Engineer: The target is hydroxyphenylacetyl-CoA thioesterase PaaI from Hyphomicrobiales, possibly a single domain of it.
Target sequence: MLAGDRVSHGLGIRLIDAGPGHASLGMAVREDMLNGFGTCHGGILFTLADTALSCACNSHNRRSVAHHCSIVFLRPGGLGQQLVATATERALNGRTGIYVVDIRDDLGQTVGEFFGHSRIIEGQVVGTG
Starting binder: NNHLSLAGFGYLPLLAILMVYFNEYWKEYGKDPSKVDEILELAYKEFKENFGVDPPEEMMEDAREIAYAKAAQ

Computed backbone of the complex, before any changes:
Amino acid sequence: MLAGDRVSHGLGIRLIDAGPGHASLGMAVREDMLNGFGTCHGGILFTLADTALSCACNSHNRRSVAHHCSIVFLRPGGLGQQLVATATERALNGRTGIYVVDIRDDLGQTVGEFFGHSRIIEGQVVGTG
Amino acid sequence: NNHLSLAGFGYLPLLAILMVYFNEYWKEYGKDPSKVDEILELAYKEFKENFGVDPPEEMMEDAREIAYAKAAQ
Repeated sequence: MLAGDRVSHGLGIRLIDAGPGHASLGMAVREDMLNGFGTCHGGILFTLADTALSCACNSHNRRSVAHHCSIVFLRPGGLGQQLVATATERALNGRTGIYVVDIRDDLGQTVGEFFGHSRIIEGQVVGTG
Repeated sequence: NNHLSLAGFGYLPLLAILMVYFNEYWKEYGKDPSKVDEILELAYKEFKENFGVDPPEEMMEDAREIAYAKAAQ
């Protein structure tokens, strides 16, 4: 399970839209997500962005995993805000994909910038058979 | 229904792929809001063809919600 399926469900992360190499996901900031400063925990912001990257890089129906990711936190995510993470493919070169994820609040302000490198691990997203 | 984690993908990446199929047909059908259910059926069939399993009912419910939200824009 690469995208943290149960974690994403528990956090209320939802798909807004997807296309080849891109995906937009939403999440409301709940009280149980807050750090000691009363803002959304950075690890939860990371999970939201990582989930968006996973949706974007696998949108080509080629199983891909993130193998290096980083995030820059630019603004707090406030209680009750609706955060939107939008993942965009910057490059796909051989087996390596480069993705940027912008997390924005409901005022359109950037909460974080996430950068990730994906690797195609071969095969389709196919069940048995 | 956690069965959609098959092949190592989580629920949201699989739903994203289903919506990629929907959006291909959505464009082909001129983004006609009266065709949303028909287009969802086409996306369902393509998902089944590519993954060898049906999308679960919960996933189709989420896809329908996204599709109708898109059609209302």
Every structure and every verdict on binding here is computed; nothing has been measured.

The first variant is Ala7→Gly + Val20→Gly. In the starting design, binder Ala7, in the loop before the first helix, makes a backbone hydrogen bond to target Arg63. Binder Val20, on the first helix, lies against target Ala18, Gly19 and Pro20. How does it fare?

Analyst: It underperforms in silico, a plain loss, so the starting design stays the current lead. Gly7 only grazes Arg63, Gln124 and Val125, and Gly20 lightly touches Ala18 and Gly19. A likely reason is that glycine has no side chain to cover the target surface, though the pair doesn't show which substitution costs more.

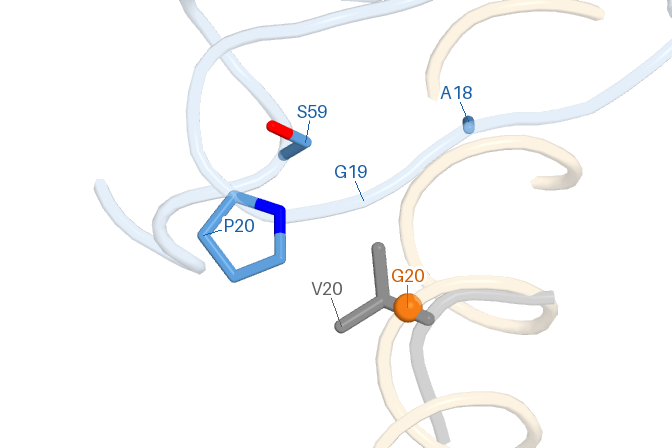
Val20→Gly near target Ala18, Gly19, Pro20 and Ser59; the old side chain is gray, the new one orange and the target's residues blue. In every panel, a dashed line is a polar contact in that particular model; some don't hold up in repeat predictions, and the text doesn't count them.

Engineer: Next is Phe9→Tyr + Gly10→Asn, both in the loop before the first helix. Phe9 rests against target Asn58 and Arg63, while Gly10 has only a slight touch on target Asp5.

Analyst: This variant is predicted to stabilize the complex, a plain gain, and becomes the current lead with both substitutions. The Tyr9 side chain hydrogen-bonds to the backbone of target Arg62 and Arg63 and still lies against Arg63. Asn10 now sits against Asp5. Tyrosine probably helps by keeping the aromatic ring while adding a hydroxyl, but the two changes came together and can't be credited separately.

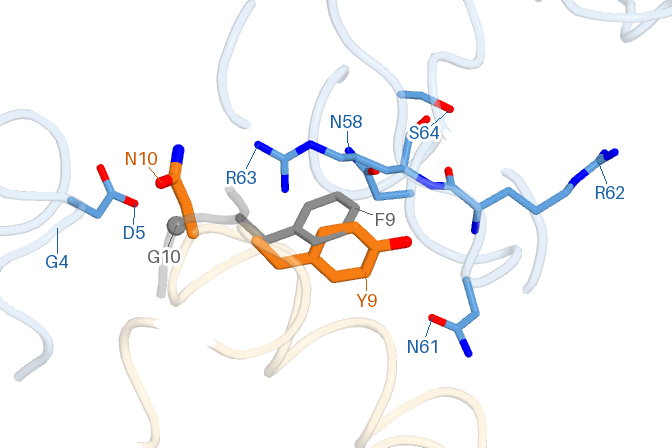
Phe9→Tyr and Gly10→Asn, with target Asp5, Asn58, Arg62 and Arg63 among the residues drawn.

Engineer: Now Leu4→Lys by itself. Leu4 is in the same loop and makes slight contact with target Leu2.

Analyst: It is predicted to destabilize the complex, and by a large margin. The current lead is unchanged. The binder no longer settles into a dependable placement, so there are no new contacts to read for Lys4. Swapping a nonpolar side chain for a charged one is a big change, but nothing in the contacts explains so large a loss.

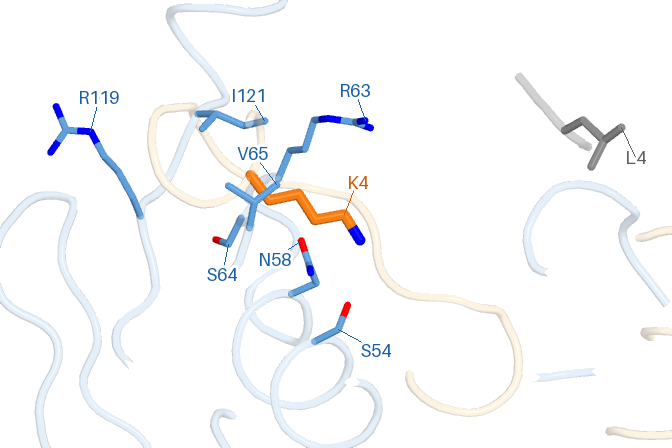
Leu4→Lys laid onto the earlier design's pose, near target Asn58, Arg63, Arg119 and Ile121.

Engineer: Tyr11→Met, another single substitution. Tyr11 is at the start of the first helix and rests against target Leu2.

Analyst: The variant is expected to hurt binding badly, so the lead keeps Tyr11. Again the model finds no reliable placement. Methionine is nonpolar, but it has neither the ring nor the hydroxyl of tyrosine, which may be why it can't stand in here.

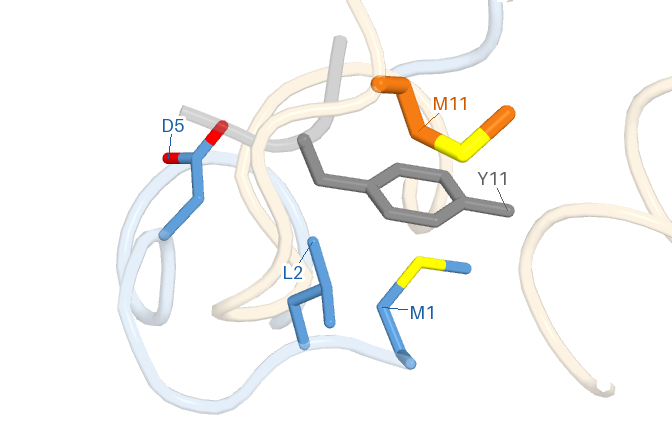
Tyr11→Met laid onto the earlier design's pose, with target Met1, Leu2 and Asp5.

Engineer: Asn2→Ser + Pro13→Leu. Asn2, near the start of the chain, has no lasting contact with the target. Pro13, on the first helix, sits against target Ser54 and Cys55.

Analyst: In silico the two designs are level, so the current lead stands. Ser2 is as uninvolved as Asn2 was. Leu13 lies against Cys55 and Asn58, giving up Ser54. Leucine is also nonpolar, so one modest contact has probably replaced another. Other contacts are both gained and lost around the interface.

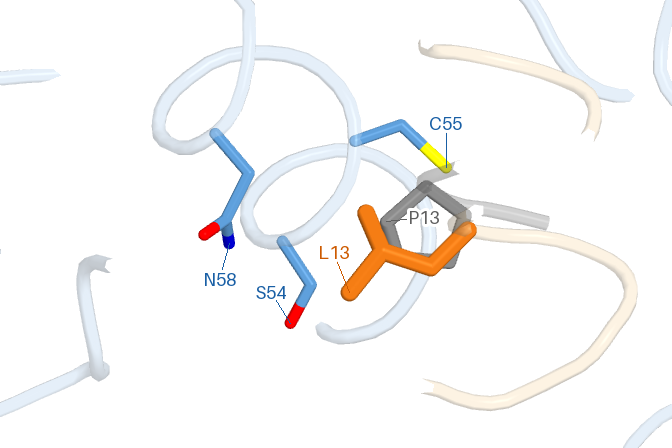
Pro13→Leu beside target Ser54, Cys55 and Asn58.

Engineer: Tyr11→Phe + Ile66→Phe. Tyr11 touches target Leu2, and Ile66, on the third helix, rests against target Leu15.

Analyst: This one underperforms in silico by a wide margin and is dropped. No trustworthy placement emerges, so neither new side chain can be assigned a contact. Phe11 keeps the ring but loses the hydroxyl, which may matter. Phe66 is also bulkier than isoleucine, and the pair can't tell us which change does the damage.

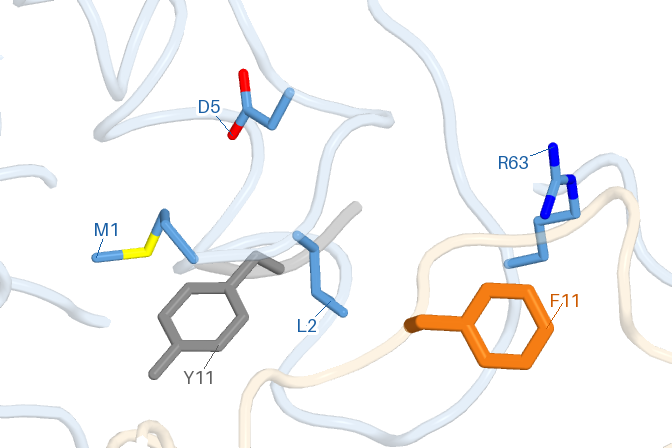
Tyr11→Phe laid onto the earlier design's pose, with target Met1, Leu2, Asp5 and Arg63.

Engineer: Leu15→Thr + Glu58→Leu. Binder Leu15, on the first helix, meets target Leu15. Glu58, on the third helix, uses its side chain to hydrogen-bond to the backbone of target Met1.

Analyst: A large loss is predicted, and the current lead remains. The binder's position becomes uncertain once more. Threonine is smaller and more polar than leucine, so it probably suits a leucine partner less well. The change at position 58 may contribute too.

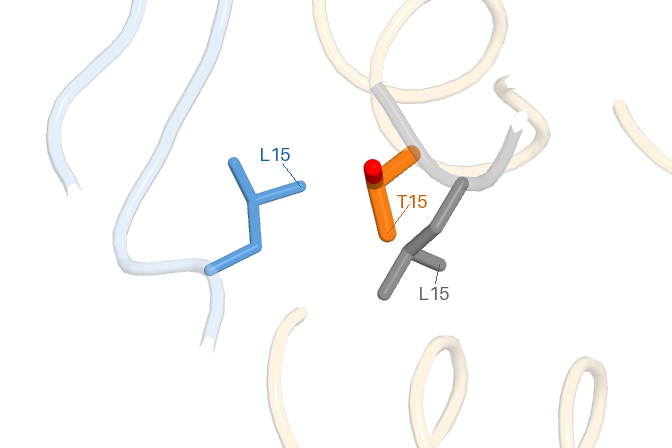
Leu15→Thr laid onto the earlier design's pose, facing target Leu15.

Engineer: Leu4→Lys + Met19→Ile. Leu4 still has just its slight contact with target Leu2. Met19, on the first helix, rests against target Leu15.

Analyst: Together they are predicted to stabilize the complex, a plain improvement, and both enter the current lead. Lys4 forms a salt bridge with target Glu122, a sensible match of opposite charges. Ile19 lies against Leu15, Asp17 and Ala18. The binder also sits somewhat differently, with Val20 now against Ala18 and Tyr21 hydrogen-bonded to Asn61. Lys4 fared badly without Ile19, but Ile19 hasn't been tried without Lys4, so the gain belongs to the pair.

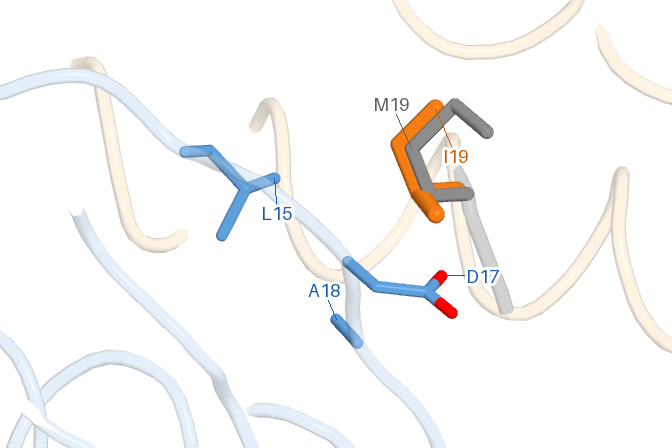
Met19→Ile beside target Leu15, Asp17 and Ala18.

Engineer: Asn50→Gln, on the second helix. Asn50 makes only slight contact with target Asn61.

Analyst: No real change is predicted, and the lead keeps Asn50. Gln50 does hydrogen-bond to Asn61, perhaps because its side chain is longer. Meanwhile Tyr11 loses its contact with target Leu2, which may offset the gain.

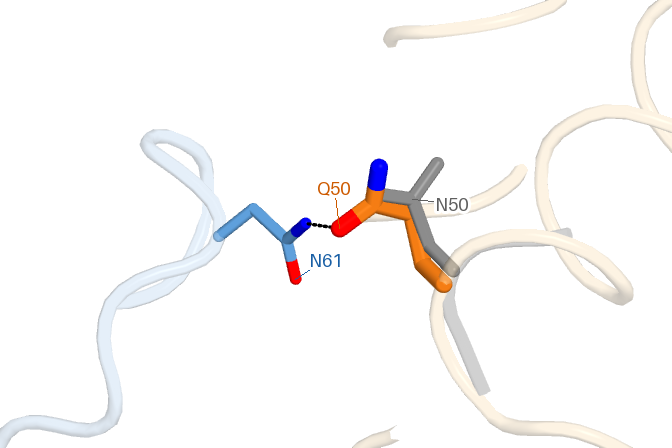
Asn50→Gln beside target Asn61.

Engineer: Leu15→Gln + Glu58→Lys. Binder Leu15 is against target Leu15, and Glu58 now has no more than a light touch on target Met1.

Analyst: The variant is expected to hurt severely, and the current lead is kept. The predicted placement falls apart. Glutamine puts a polar group where a nonpolar side chain had met target Leu15, a plausible cause. Position 58 also switches from negative to positive, so the blame can't be fixed on one substitution.

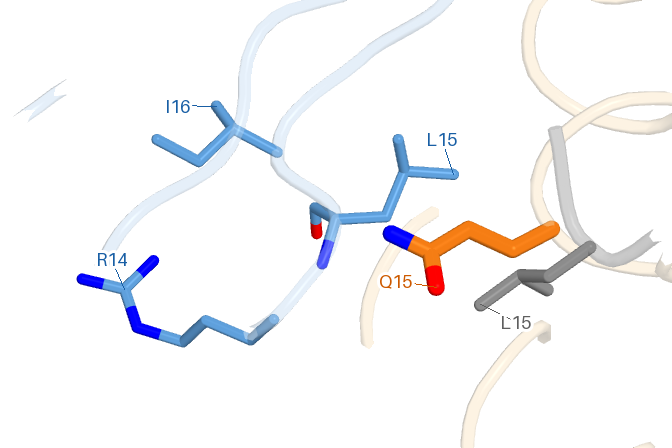
Leu15→Gln laid onto the earlier design's pose, with target Arg14, Leu15 and Ile16.

Engineer: Ser5→Phe + Tyr9→Asn, both in the loop before the first helix. Ser5 slightly touches target Arg63, and Tyr9 rests against that same arginine.

Analyst: It falls far behind the current lead in silico and isn't adopted. Phe5 finds target Val125, but Asn9 holds no lasting contact. The binder moves, and the Lys4 salt bridge with Glu122 disappears along with Tyr11's contacts with Leu2 and Asp5. Losing the aromatic ring at position 9 may be part of the cause, though Phe5 arrived at the same time.

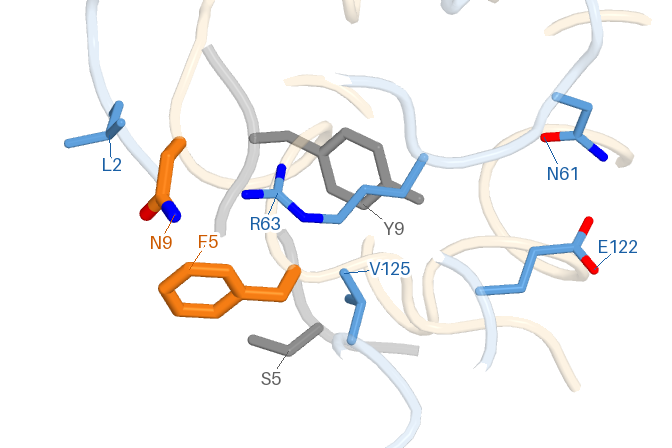
Ser5→Phe and Tyr9→Asn, with target Leu2, Asn61, Arg63, Glu122 and Val125.

Engineer: Tyr9→Gln + Tyr11→Val. Tyr9 lies against target Arg63. Tyr11 rests against target Met1, Leu2 and Asp5, and its backbone hydrogen-bonds to Asp5.

Analyst: A large destabilization is predicted, so both tyrosines stay in the lead. Gln9 has no lasting contact, and Val11 only skims Asp5. The binder shifts, again without the salt bridge from Lys4 to Glu122. Two aromatic side chains are gone, which probably leaves this end of the interface poorly held, but their separate costs are unknown.

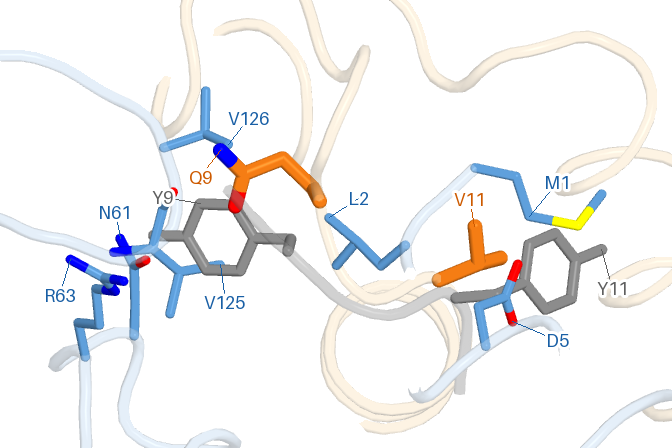
Tyr9→Gln and Tyr11→Val, with target Met1, Leu2, Asp5 and Arg63 among the residues drawn.

Engineer: Tyr11→Thr + Asn23→His. Tyr11 has the contacts just described. Asn23, further along the first helix, hydrogen-bonds through its side chain to target Asp17 and to the backbone of Ala18.

Analyst: This variant underperforms in silico, plainly though not drastically, and the lead is unchanged. Thr11 merely grazes Leu2 and Ala3. His23 keeps the bond to Asp17 but not the one to Ala18. The binder shifts, and Lys4 loses Glu122 while Tyr9 loses Arg63. Threonine's small, ringless side chain is a likely weakness, with histidine's share unresolved.

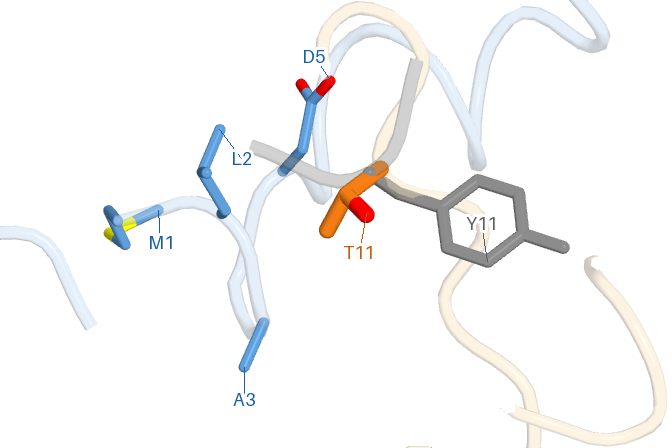
Tyr11→Thr near target Met1, Leu2, Ala3 and Asp5.

Engineer: Tyr9→Glu + Ile19→Met. Tyr9 rests against target Arg63, and Ile19 against target Leu15, Asp17 and Ala18.

Analyst: It is predicted to be much worse, and the current lead survives. Glu9 ends up lightly touching Asp5, another negative charge, rather than resting against Arg63. Met19 keeps only Leu15. The binder has moved, and the Lys4–Glu122 salt bridge is missing. An acidic side chain near Asp5 is a poor match, but methionine may also play a part.

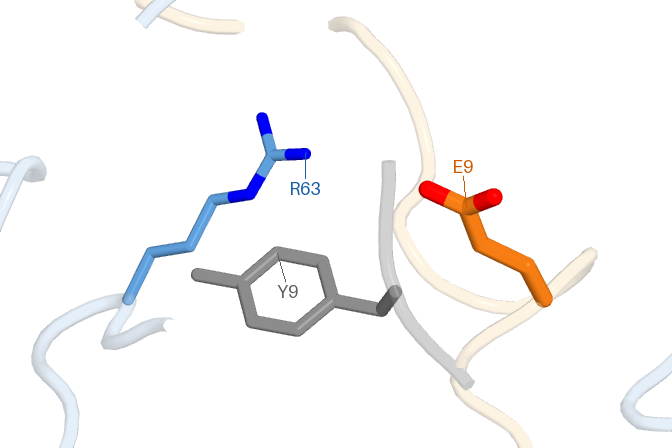
Tyr9→Glu near target Arg63, with the old binder laid onto the new pose.

Engineer: Pro13→Thr alone. Pro13 now lies against target Ser54, Cys55 and Asn58.

Analyst: The prediction is a tie, so the lead keeps proline. Thr13 hydrogen-bonds to Ser54 and stays against Asn58, but gives up Cys55. Its hydroxyl probably makes up for the lost nonpolar contact.

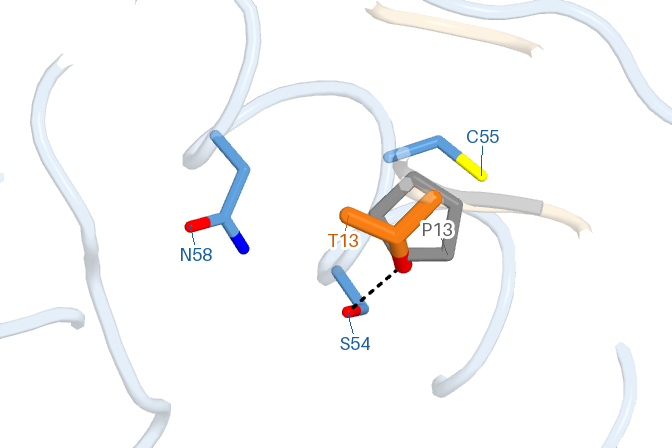
Pro13→Thr beside target Ser54, Cys55 and Asn58.

Engineer: Pro13→Glu + Leu15→Phe. Pro13 has the same three neighbors, and binder Leu15 still meets target Leu15.

Analyst: Neither design pulls ahead in silico, and the current lead stays. Glu13 hydrogen-bonds to Ser54 and forms a salt bridge with Arg63, while Phe15 remains against target Leu15. Phenylalanine is nonpolar like leucine, which likely explains why that contact persists. The new salt bridge brings no predicted net benefit.

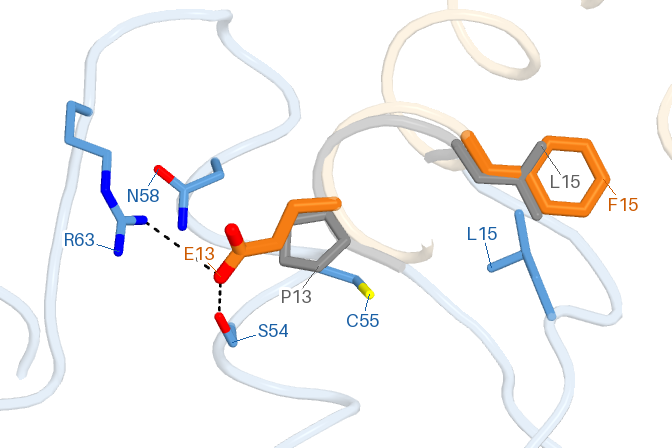
Pro13→Glu and Leu15→Phe, with target Leu15, Ser54, Cys55, Asn58 and Arg63.

Engineer: Leu12→Val + Asn23→Gly, both on the first helix. Leu12 lies against target Ile13 and Thr51. Asn23 has its hydrogen bonds to Asp17 and the backbone of Ala18.

Analyst: Performance is predicted to hold steady, with no reason to replace the lead. Val12 rests against Leu25 and Thr51, remaining nonpolar. Gly23 loses both hydrogen bonds and has no lasting contact. New contacts elsewhere, including a backbone hydrogen bond from Ala7 to Arg63, may compensate.

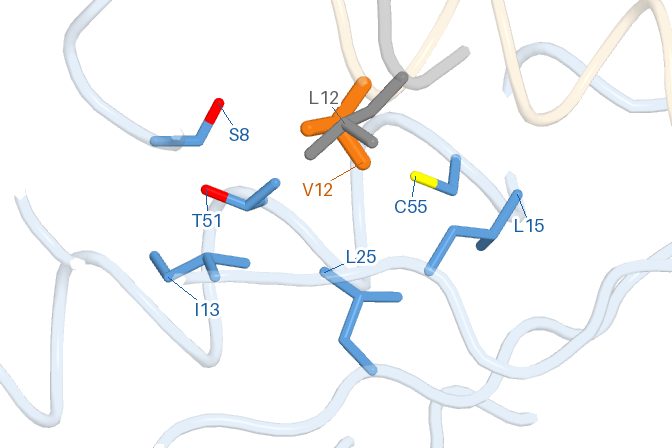
Leu12→Val, with target Ile13, Leu15, Leu25 and Thr51 among the residues drawn.

Engineer: Tyr21→Phe, a single substitution on the first helix. Tyr21 hydrogen-bonds to target Asn61.

Analyst: It outperforms the current lead in silico, a plain gain, and replaces it. Phe21 has lost the hydrogen bond and just grazes Asn61. Elsewhere, Lys4 now also rests against Glu122, and Leu14 reaches target Leu2, while Ile19 gives up Asp17. Since this is the only substitution, the predicted gain is its own, but the contacts don't clearly explain it.

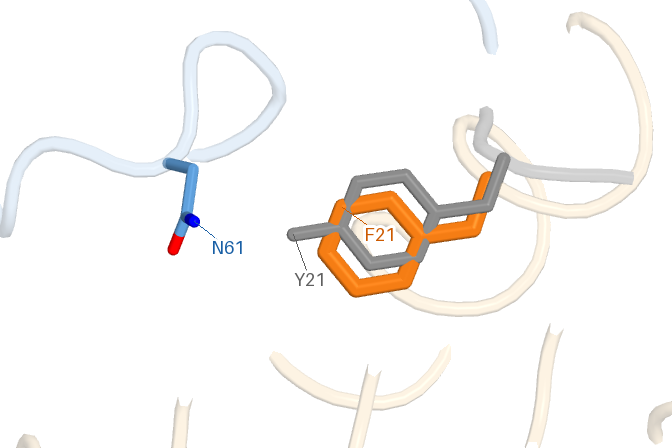
Tyr21→Phe beside target Asn61.

Engineer: Which design finishes on top?

Analyst: This last lead, predicted to be far better than the starting design. It combines Leu4→Lys, Phe9→Tyr, Gly10→Asn, Met19→Ile and Tyr21→Phe.
Best design: NNHKSLAGYNYLPLLAILIVFFNEYWKEYGKDPSKVDEILELAYKEFKENFGVDPPEEMMEDAREIAYAKAAQ

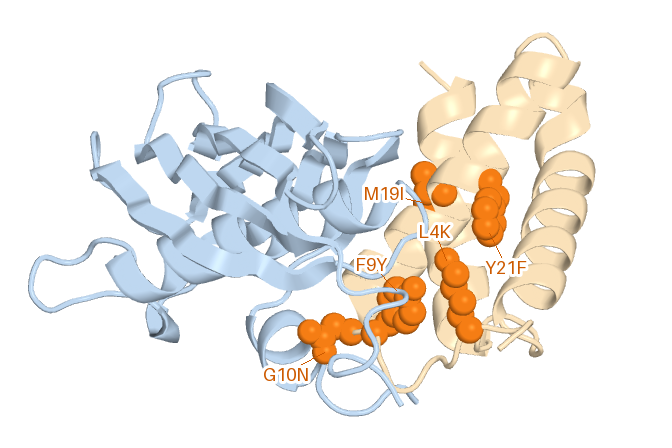
The whole final complex, with the target pale blue, the binder pale orange and the side chains that differ from the start shown as orange spheres.

Engineer: What do the predictions favor in a binder for this target?

Analyst: They favor a first helix, and the loop leading into it, that carry most of the interface. Position 11 calls for tyrosine, near target Leu2 and Asp5. Methionine alone fails there, and phenylalanine, valine and threonine all lose in combinations. Position 9 favors an aromatic side chain against Arg63, ideally tyrosine; asparagine, glutamine and glutamate each appear in much weaker variants, always with a second change.

Position 15 should stay nonpolar to meet target Leu15. Leucine and phenylalanine both serve, while threonine and glutamine fail, though always alongside changes at position 58. Positions 19 and 20 also suit nonpolar side chains, near Leu15, Ala18 and Gly19. Isoleucine is the favored choice at 19, and glycine at 20 is best avoided, with the doubt that each was tested only in pairs.

Lysine at position 4 can pair with Glu122, but its predicted benefit appears only alongside Ile19. Phenylalanine is favored over tyrosine at position 21, for reasons the contacts leave open.

Position 13 is forgiving: proline, leucine, threonine and glutamate score alike. Asn23's hydrogen bonds look useful but not essential, since a variant with glycine there holds level. An added hydrogen bond or salt bridge is therefore no guarantee of a better prediction. The safer course is to protect the aromatic and nonpolar contacts first, and to avoid small or polar replacements at positions 11 and 15.